User: The target is 2-hydroxy-3-oxopropionate reductase, an enzyme from Pseudomonadota, and the binder is a nanobody of 114 residues.

Target sequence: MGPHGAGQLAKLANQMIVGITIGAVAEALLLAERGGADPAKVREALRGGFADSRILEVHGQRMVERDFAKRAAITVQIKDLRNALTTGAELGFDAPITQLFEQLYRSAADHGWADADHAGLWLELARRNGMK

Starting nanobody: QVQLVESGGGLVQAEGSLRLSCLVSGDIFELGALGWYRQAPGKQREFVARIVNDRNTNYADSVRGRFTISKDNSKKTLYLQMGSLQPEDTAVYYCRLGLIKSYWGQGTQVTVSS

Modelled complex:
């Protein structure tokens, strides 16, 4: 294996996809809610299509129920995305999506949600849009 | 500091009605998931009803159609309108607010006589 083994790289890829997809689901459900749709019904309507994912299923339900009790903390998500960015820099790889989401998770932590579940990125996006 | 204070319990005859109130202090009233739970003597606390964002309501099967959960954001008050009460509804009713952790009220006794 090179300086970054295949298992380590697979873990980084997993953490990038999980962290980014959580934010995509949160933002989409919030947009729909702003527009007057019921986010629970939107989530259900997306199941089975191309927008479906285990993140929409599991973390999307946490968002709909507003259950942000810690299972994997926002602080852990920040660390994992920073590891991905550091590894990317060592490999000469630019990861602009990961960089944006690391900043968003940092903002959530700075606004008091460091110990919330990482689905709690929803709280930061709601805050930015004045949504309750 | 988040505090929840229930009121409106009491003694009522079967088929009667009561409205429970829960006054919530703190900034997270509108954001949190709000709900009612109850505990009958010798039983575990059980879910009754939940409301999220004013529109996403959920009810236990035993109360569906008889109870209505609602809230008033300006008064930071959660309500449970209880109709068609039966002796089996006798319990201490607890208000809950959840977001990152759970906050509970002290409970209010509801007693339904036959």
């Amino acid at each position: 294996m090179g300086p970054h083994g295949a298992g380590q790289l697979a873990k980084l890829a997993n953490q990038m996809i999980v962290g980014i997809t959580i934010g995509a689901v949160a933002e989409a459900l919030l947009l729909a809610e702003r527009g007057g749709a019921d986010p629970a019904k939107v989530r259900e309507a997306l199941r089975g299509g191309f927008a479906d994912s285990r993140i929409l299923e599991v973390h999307g339900q946490r968002m709909v129920e507003r259950d942000f009790a810690k299972r994997a903390a926002i602080t852990v998500q920040i660390k994992d995305l920073r590891n991905a960015l550091t590894t990317g820099a060592e490999l000469g790889f630019d990861a602009p999506i990961t960089q944006l989401f690391e900043q968003l998770y940092r903002s959530a932590a700075d606004h008091g949600w460091a110990d919330a579940d990482h689905a709690g990125l929803w709280l930061e996006l709601a805050r930015r849009n004045g949504m309750k | 500091q988040v505090q929840l204070v229930e009121s409106g319990g009491g003694l009522v005859q079967a088929e009667g009605s009561l409205r429970l109130s829960c006054l919530v202090s703190g900034d997270i009233f509108e954001l949190g998931a709000l709900g009612w739970y109850r505990q009958a003597p010798g039983k575990q606390r059980e879910f009754v009803a939940r409301i999220v964002n004013d529109r996403n309501t959920n009810y236990a099967d035993s109360v569906r159609g008889r109870f209505t959960i609602s809230k008033d954001n300006s008064k930071k008050t959660l309500y449970l309108q209880m109709g068609s009460l039966q002796p089996e509804d006798t319990a201490v009713y607890y208000c809950r607010l959840g977001l990152i952790k759970s906050y509970w009220g002290q409970g209010t006794q509801v007693t339904v006589s036959s």

What is the site like, and how does the nanobody meet it?

Advisor: The site combines helices and loops. It offers nonpolar side chains, including F68, W113, A116, W122, L123 and M131, alongside charged ones such as E33, D38, E65, R66 and K132. All structures here are predicted, and the binding outcomes are computed from them rather than measured. Numbering runs sequentially along each chain and follows no antibody scheme.

In the nanobody's CDR1, E30 lies against target K132, and L31 against target W122, L123 and K132. In CDR2, V52 meets target R66, and R55 meets target A37 and D38. CDR3 places L99 against target F68 and L123, and I100 against target W113 and A116. This design is the first template, meaning the best design so far, on which each mutant is built and against which it is judged.

User: What happens with V52E, N53E and R55W together in CDR2?

Advisor: Predicted binding is much weaker. In the template, V52 rests against target R66, N53 grazes target E33, P39 and R66, and R55 hydrogen-bonds to the backbone of target A37 while lying against D38. The mutant cannot be placed reliably, so its contacts are unknown. Adding acids and removing a base near the target's E33 and D38 may be unfavorable, but no single edit can be blamed.

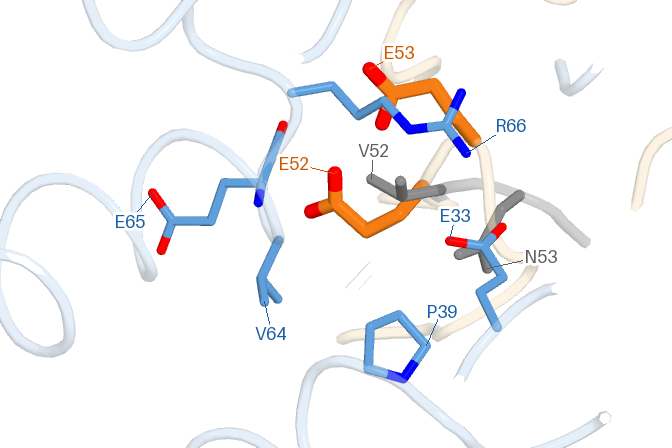
Binder edits V52E and N53E are laid onto the template's pose, with old side chains in gray, new ones in orange and target E33, P39, V64, E65 and R66 in blue. Here and below, any dashes link polar atoms that lie close in one sampled model; the description keeps to bonds found in a majority of the models.

User: What about L31I in CDR1?

Advisor: The modelled interface deteriorates sharply. Binder L31 nestles against target W122, L123 and K132, and its backbone hydrogen-bonds to target R66. With isoleucine, no dependable binding arrangement emerges. The two side chains are equal in size and both hydrophobic, but isoleucine branches closer to the backbone, which suggests that shape matters here.

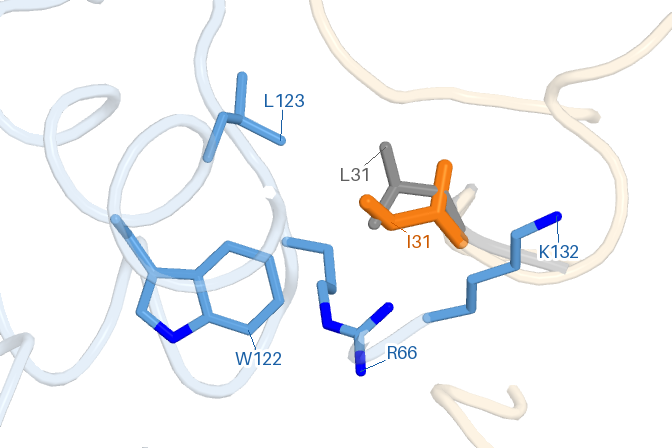
Binder edit L31I is shown with target R66, W122, L123 and K132.

User: How does a mutant with E30D, T57K and K101R fare?

Advisor: Predicted affinity decreases. The shorter D30 still touches target K132, as E30 does, and binder positions 57 and 101 have no consistent target contact before or after. Elsewhere, binder L99 loses its contact with target L123. That loss of nonpolar packing may account for the decline, though it cannot be traced to a particular edit.

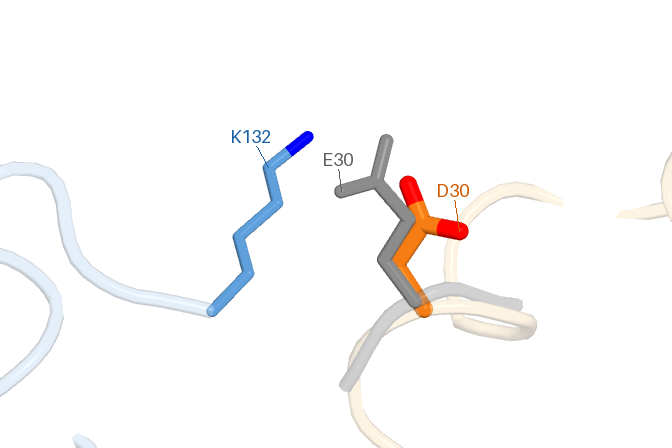
Binder edit E30D is shown beside target K132.

User: And L99V in CDR3?

Advisor: This gives far weaker predicted binding. Binder L99 makes a backbone-to-backbone hydrogen bond with target F68 and sets its side chain against F68 and L123. The mutant's position on the target is uncertain. Valine has a shorter reach, and this particular template may have too little support elsewhere to accommodate the change.

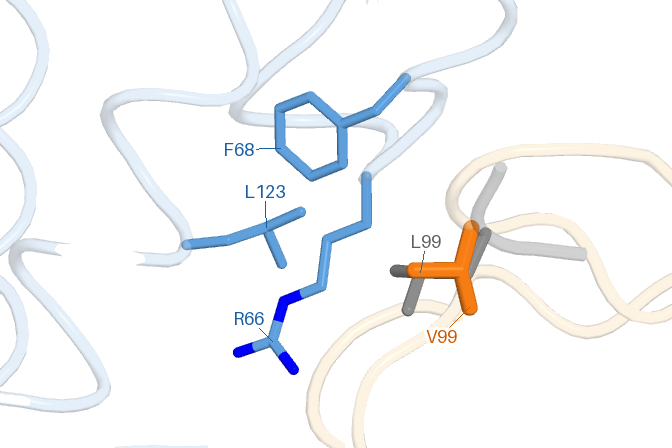
Binder edit L99V is shown with target R66, F68 and L123.

User: What does L99Y do at the same position?

Advisor: Predicted affinity falls steeply. Tyrosine replaces leucine's flexible contact with target F68 and L123 by a rigid ring bearing a hydroxyl, and the prediction settles on no trustworthy complex. The ring may be too bulky for the space, even with an aromatic neighbor on the target.

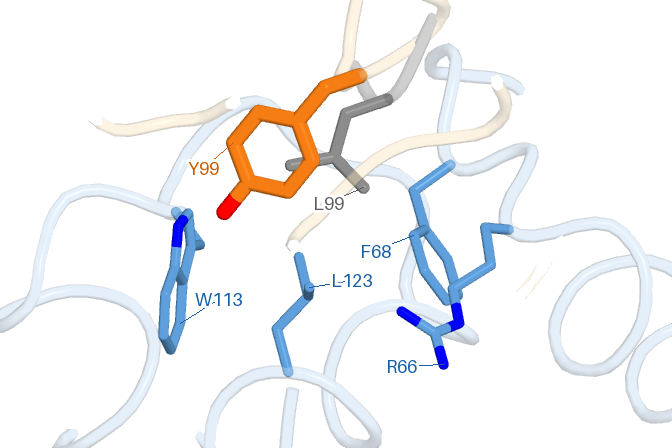
Binder edit L99Y is laid onto the template's pose near target R66, F68, W113 and L123.

User: And L99W?

Advisor: The modelled interface again deteriorates greatly. Tryptophan is larger still, and there is no reliable placement to show whether the backbone bond to target F68 survives. A plausible reading is that offering nonpolar surface is not enough when the side chain must also fit beside target F68 and L123.

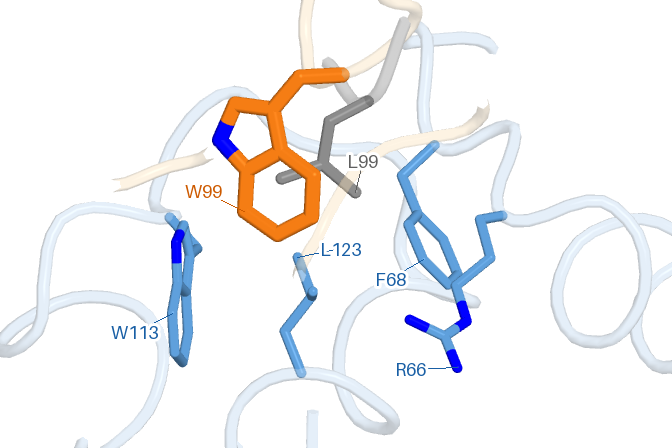
Binder edit L99W is overlaid on the template's pose with target R66, F68, W113 and L123.

User: What is the effect of V52K in CDR2?

Advisor: Binding is predicted to be much weaker. The compact valine lies against target R66, whereas the lysine mutant finds no well-defined position. Lysine would bring extra length and a positive charge next to that arginine, so crowding or repulsion is possible. The earlier mutant containing V52E also does poorly, which fits a preference for a small nonpolar residue, although it carries other edits.

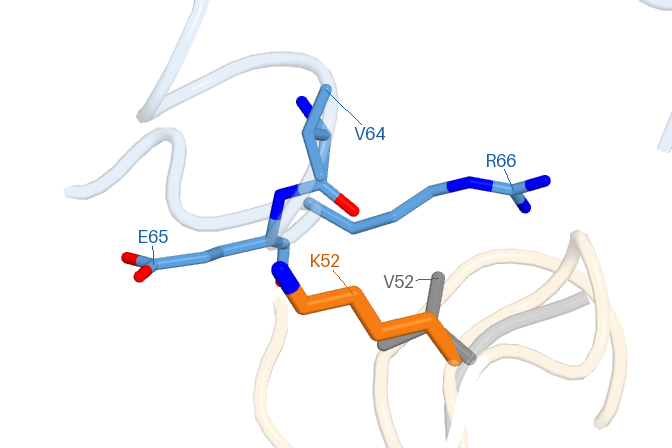
Binder edit V52K is laid onto the template's pose beside target V64, E65 and R66.

User: How about L99D?

Advisor: There is a large decrease in predicted affinity, and the docking becomes uncertain. Aspartate would put a charge where leucine touches target F68 and L123. Taking a carboxylate out of water without a polar partner is costly, which probably adds to the loss of hydrophobic contact. The starting design remains the template.

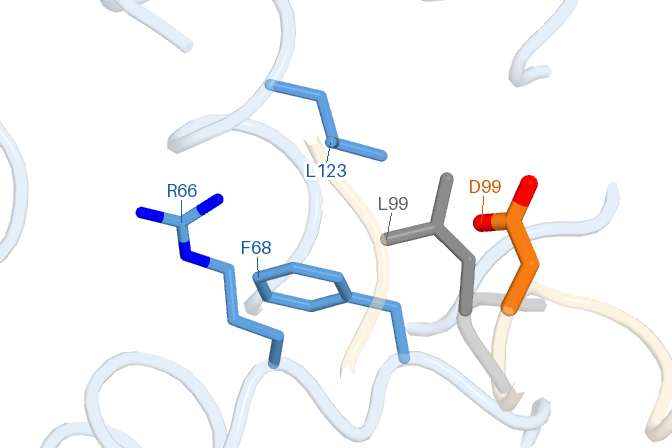
Binder edit L99D is overlaid on the template's pose near target R66, F68 and L123.

User: What happens with I100V, next door in CDR3?

Advisor: The modelled interface improves. Valine touches target W113 and A116 just as isoleucine does, so the contacts alone do not explain the gain. It keeps the branched, nonpolar character with one carbon fewer, and may sit more comfortably there. I100V is carried into the template.

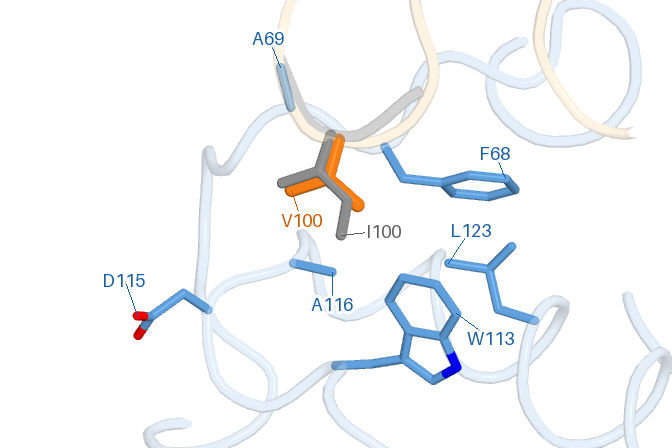
Binder edit I100V is shown with target F68, A69, W113, D115, A116 and L123.

User: On that template, what does E30W do?

Advisor: Predicted binding is essentially unchanged. Where E30 contacts only target K132, the broad tryptophan ring spreads over target E33, R66, W122, M131 and K132, and the residue's backbone hydrogen-bonds to R66. Meanwhile, binder L31 loses its contact with target K132, perhaps offsetting some of the gain. A wider footprint need not make a better design, and the template stays as it is.

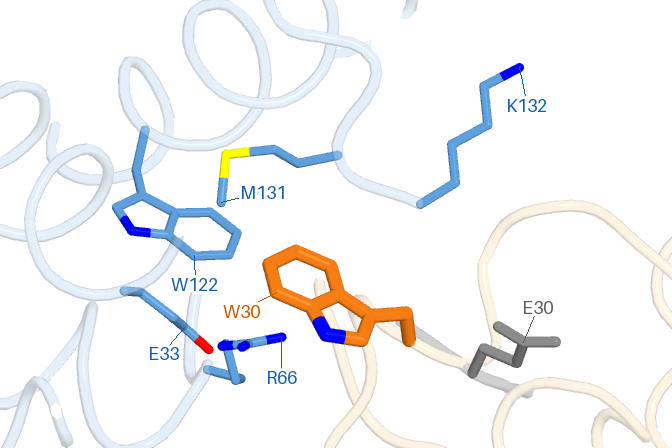
Binder edit E30W is shown among target E33, R66, W122, M131 and K132.

User: What if E30W comes with G98S and L99V?

Advisor: Predicted affinity increases. W30 makes the same broad contacts and backbone bond as before, while binder L31 gives up both its hydrogen bond to target R66 and its contact with K132. S98, like the glycine, only brushes target R66. V99 keeps the backbone bond to target F68, and its side chain now meets target W113 and L123 in place of F68 and L123.

L99V alone is very damaging in the starting design, so its effect evidently depends on its surroundings. W30 might provide a supporting anchor, or S98 and V100 might help seat CDR3, but these contributions are not separated. All three edits join I100V in the template.

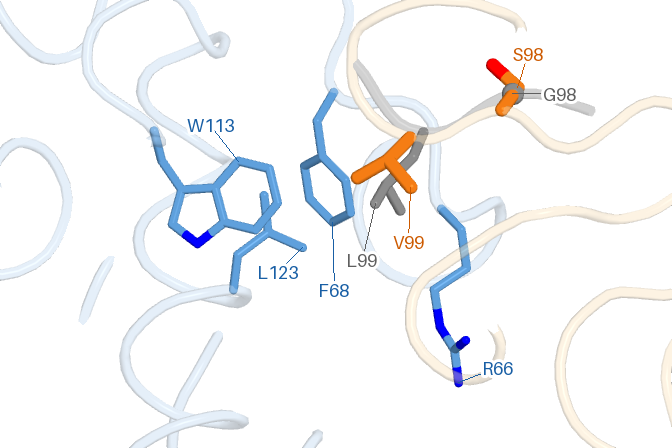
Binder edits L99V and G98S are shown with target R66, F68, W113 and L123.

User: How do R55Y, S98D and V99I do together?

Advisor: The modelled interface holds about level. In this template, R55 hydrogen-bonds to the backbone of target G36 and touches D38. Tyrosine keeps that bond and lies along target A37, D38 and P39. D98 stays at the fringe of target R66 despite their opposite charges, and I99 preserves valine's contacts with target F68, W113 and L123. Keeping the main interactions probably explains the tolerance, but none of these edits is adopted.

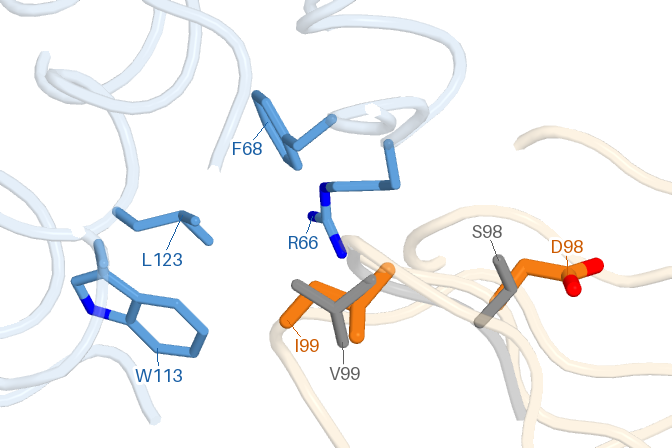
Binder edits V99I and S98D are shown near target R66, F68, W113 and L123.

User: What about R50I in CDR2?

Advisor: Predicted binding becomes far weaker. In the current template, R50 forms a salt bridge with target E65, while isoleucine makes no lasting contact with the target. It has neither the charge nor the reach of arginine. Because this edit stands alone, it points to that charge pair as an important part of the interface.

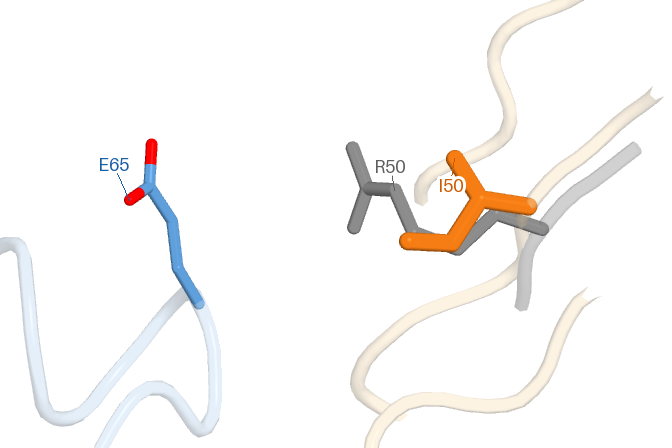
Binder edit R50I is shown beside target E65.

User: What comes of L31K, A33D and R55A?

Advisor: Expected affinity drops heavily, and the mutant has no reliable placement. L31K puts a charge where leucine now contacts target W113, W122 and L123. A33D adds an acid where alanine skims target E65 and R66, and R55A removes the side chain that reaches target G36 and D38. Any of these could hurt, and their shares are unresolved.

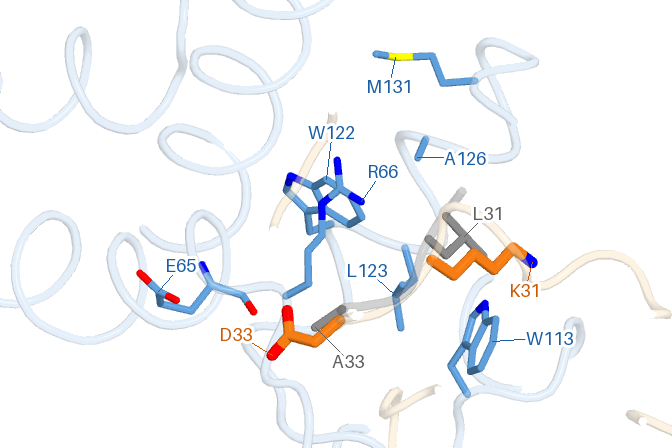
Binder edits L31K and A33D are laid onto the template's pose with target E65, R66, W113, W122, L123, A126 and M131.

User: How does L31I behave on the current template?

Advisor: The modelled interface deteriorates, though less severely than when this edit is made in the starting design. Isoleucine retains leucine's contacts with target W113, W122 and L123 and even adds a backbone hydrogen bond to target R66, so the contacts do not account for the decline. Leucine comes out ahead in both backgrounds, suggesting that its shape fits this patch better.

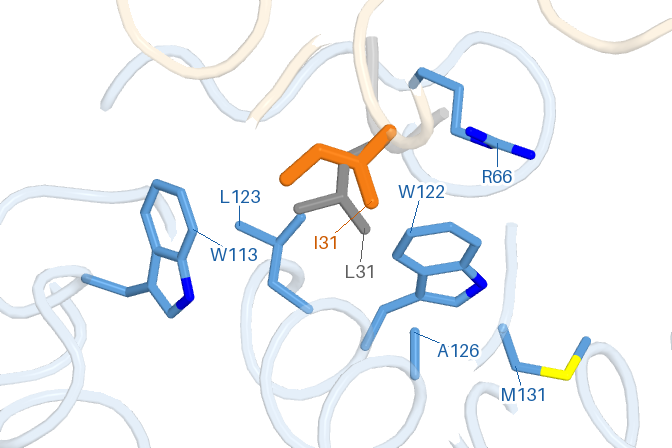
Binder edit L31I is shown among target R66, W113, W122, L123, A126 and M131.

User: And A33Y in CDR1?

Advisor: Much weaker binding is predicted. Both alanine and tyrosine make only glancing contact with target E65 and R66, which leaves the cause unclear. One possibility is that the large ring disturbs the nanobody's own neighboring side chains or loops. The poor result for the mutant containing A33D is also compatible with a need for something small and neutral here.

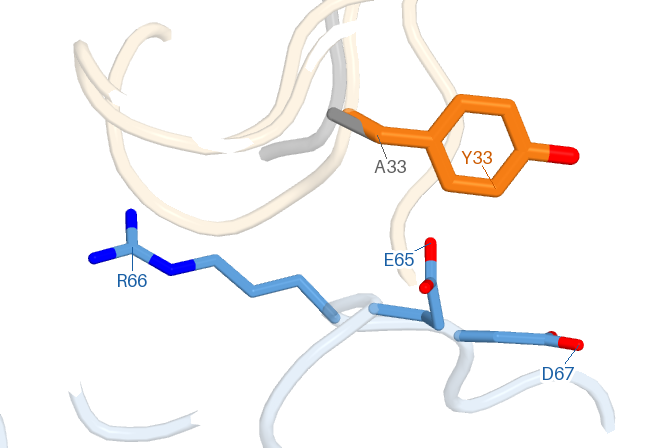
Binder edit A33Y is shown with target E65, R66 and D67.

User: What happens with L31G, R50W and V99I?

Advisor: Predicted affinity decreases greatly, with no dependable model of the complex. Glycine removes the side chain that meets target W113, W122 and L123, and tryptophan cannot replace the salt bridge to target E65. V99I is a milder change beside target W113 and L123, already tolerated in another combination. The first two edits are therefore the likelier causes, though this mutant isolates neither.

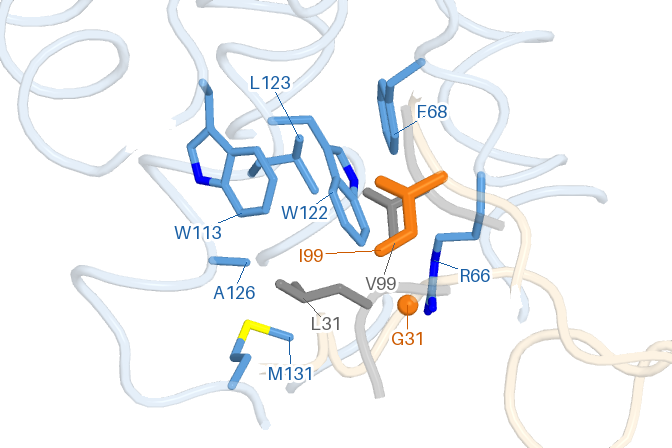
Binder edits V99I and L31G are overlaid on the template's pose with target R66, F68, W113, W122, L123, A126 and M131.

User: What does N53T in CDR2 do?

Advisor: Predicted binding is stronger. Asparagine lightly touches target E33, P39 and R66, and threonine is similarly peripheral, near E33 and R66. The new contacts appear elsewhere: binder I28 meets target W113, and binder R50 adds a hydrogen bond to the backbone of target E65. The nanobody's framework residue K71 also comes close to target R66, a potentially unfavorable pairing of positive charges. Threonine may act indirectly, by adjusting how CDR2 sits. N53T is kept.

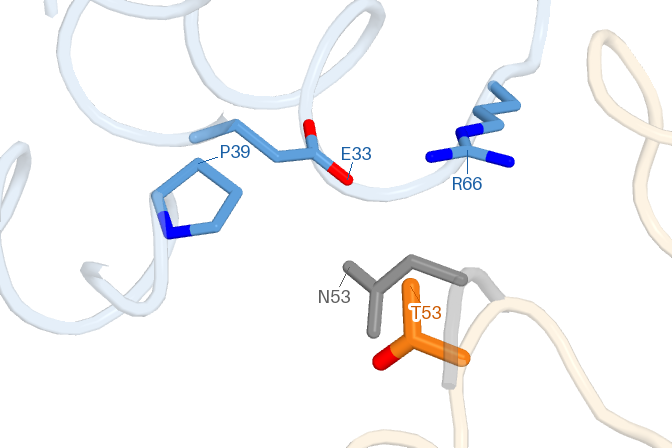
Binder edit N53T is shown with target E33, P39 and R66.

User: Which design is best overall?

Advisor: It is the one carrying E30W, N53T, G98S, L99V and I100V. Its predicted binding is far stronger than the starting design's, and its interface is modelled with confidence.

Final nanobody: QVQLVESGGGLVQAEGSLRLSCLVSGDIFWLGALGWYRQAPGKQREFVARIVTDRNTNYADSVRGRFTISKDNSKKTLYLQMGSLQPEDTAVYYCRLSVVKSYWGQGTQVTVSS

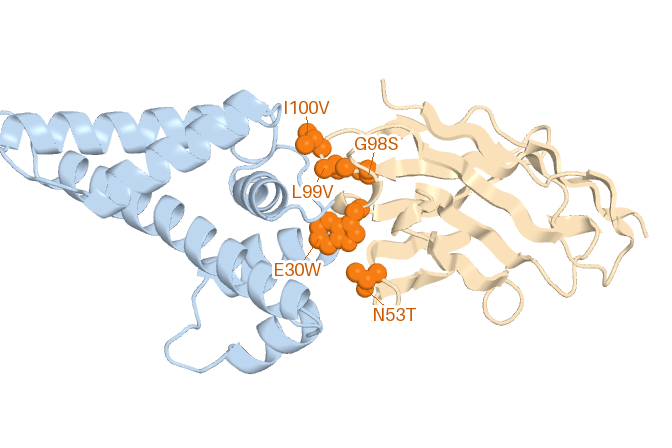
The whole final complex shows the target in pale blue and the binder in pale orange, with side chains that differ from the start as orange spheres.

User: So what does this target want from a binder?

Advisor: The predictions favor well-fitted aliphatic side chains on the target's nonpolar patch. That means leucine at binder position 31 against target W113 and L123, and valine at 100 against target W113 and A116, with binder I28 also reaching W113. Binder position 99 bonds to the backbone of target F68 and suits a modest aliphatic residue, although valine is favored there only in the company of W30, S98 and V100. Binder W30 covers the surface around target W122 and M131, yet brings no clear gain as a lone edit.

Around target E65 and R66, the predictions favor arginine at binder position 50 for the salt bridge, joined by a hydrogen bond from binder N56 to E65, with compact valine at 52 and threonine at 53. Binder position 55, beside target D38, takes arginine or, in one combination, tyrosine.

They disfavor aromatic rings or aspartate at binder position 99, lysine at 52, a bulky ring at 33, loss of R50, and replacement of L31, even by its isomer isoleucine.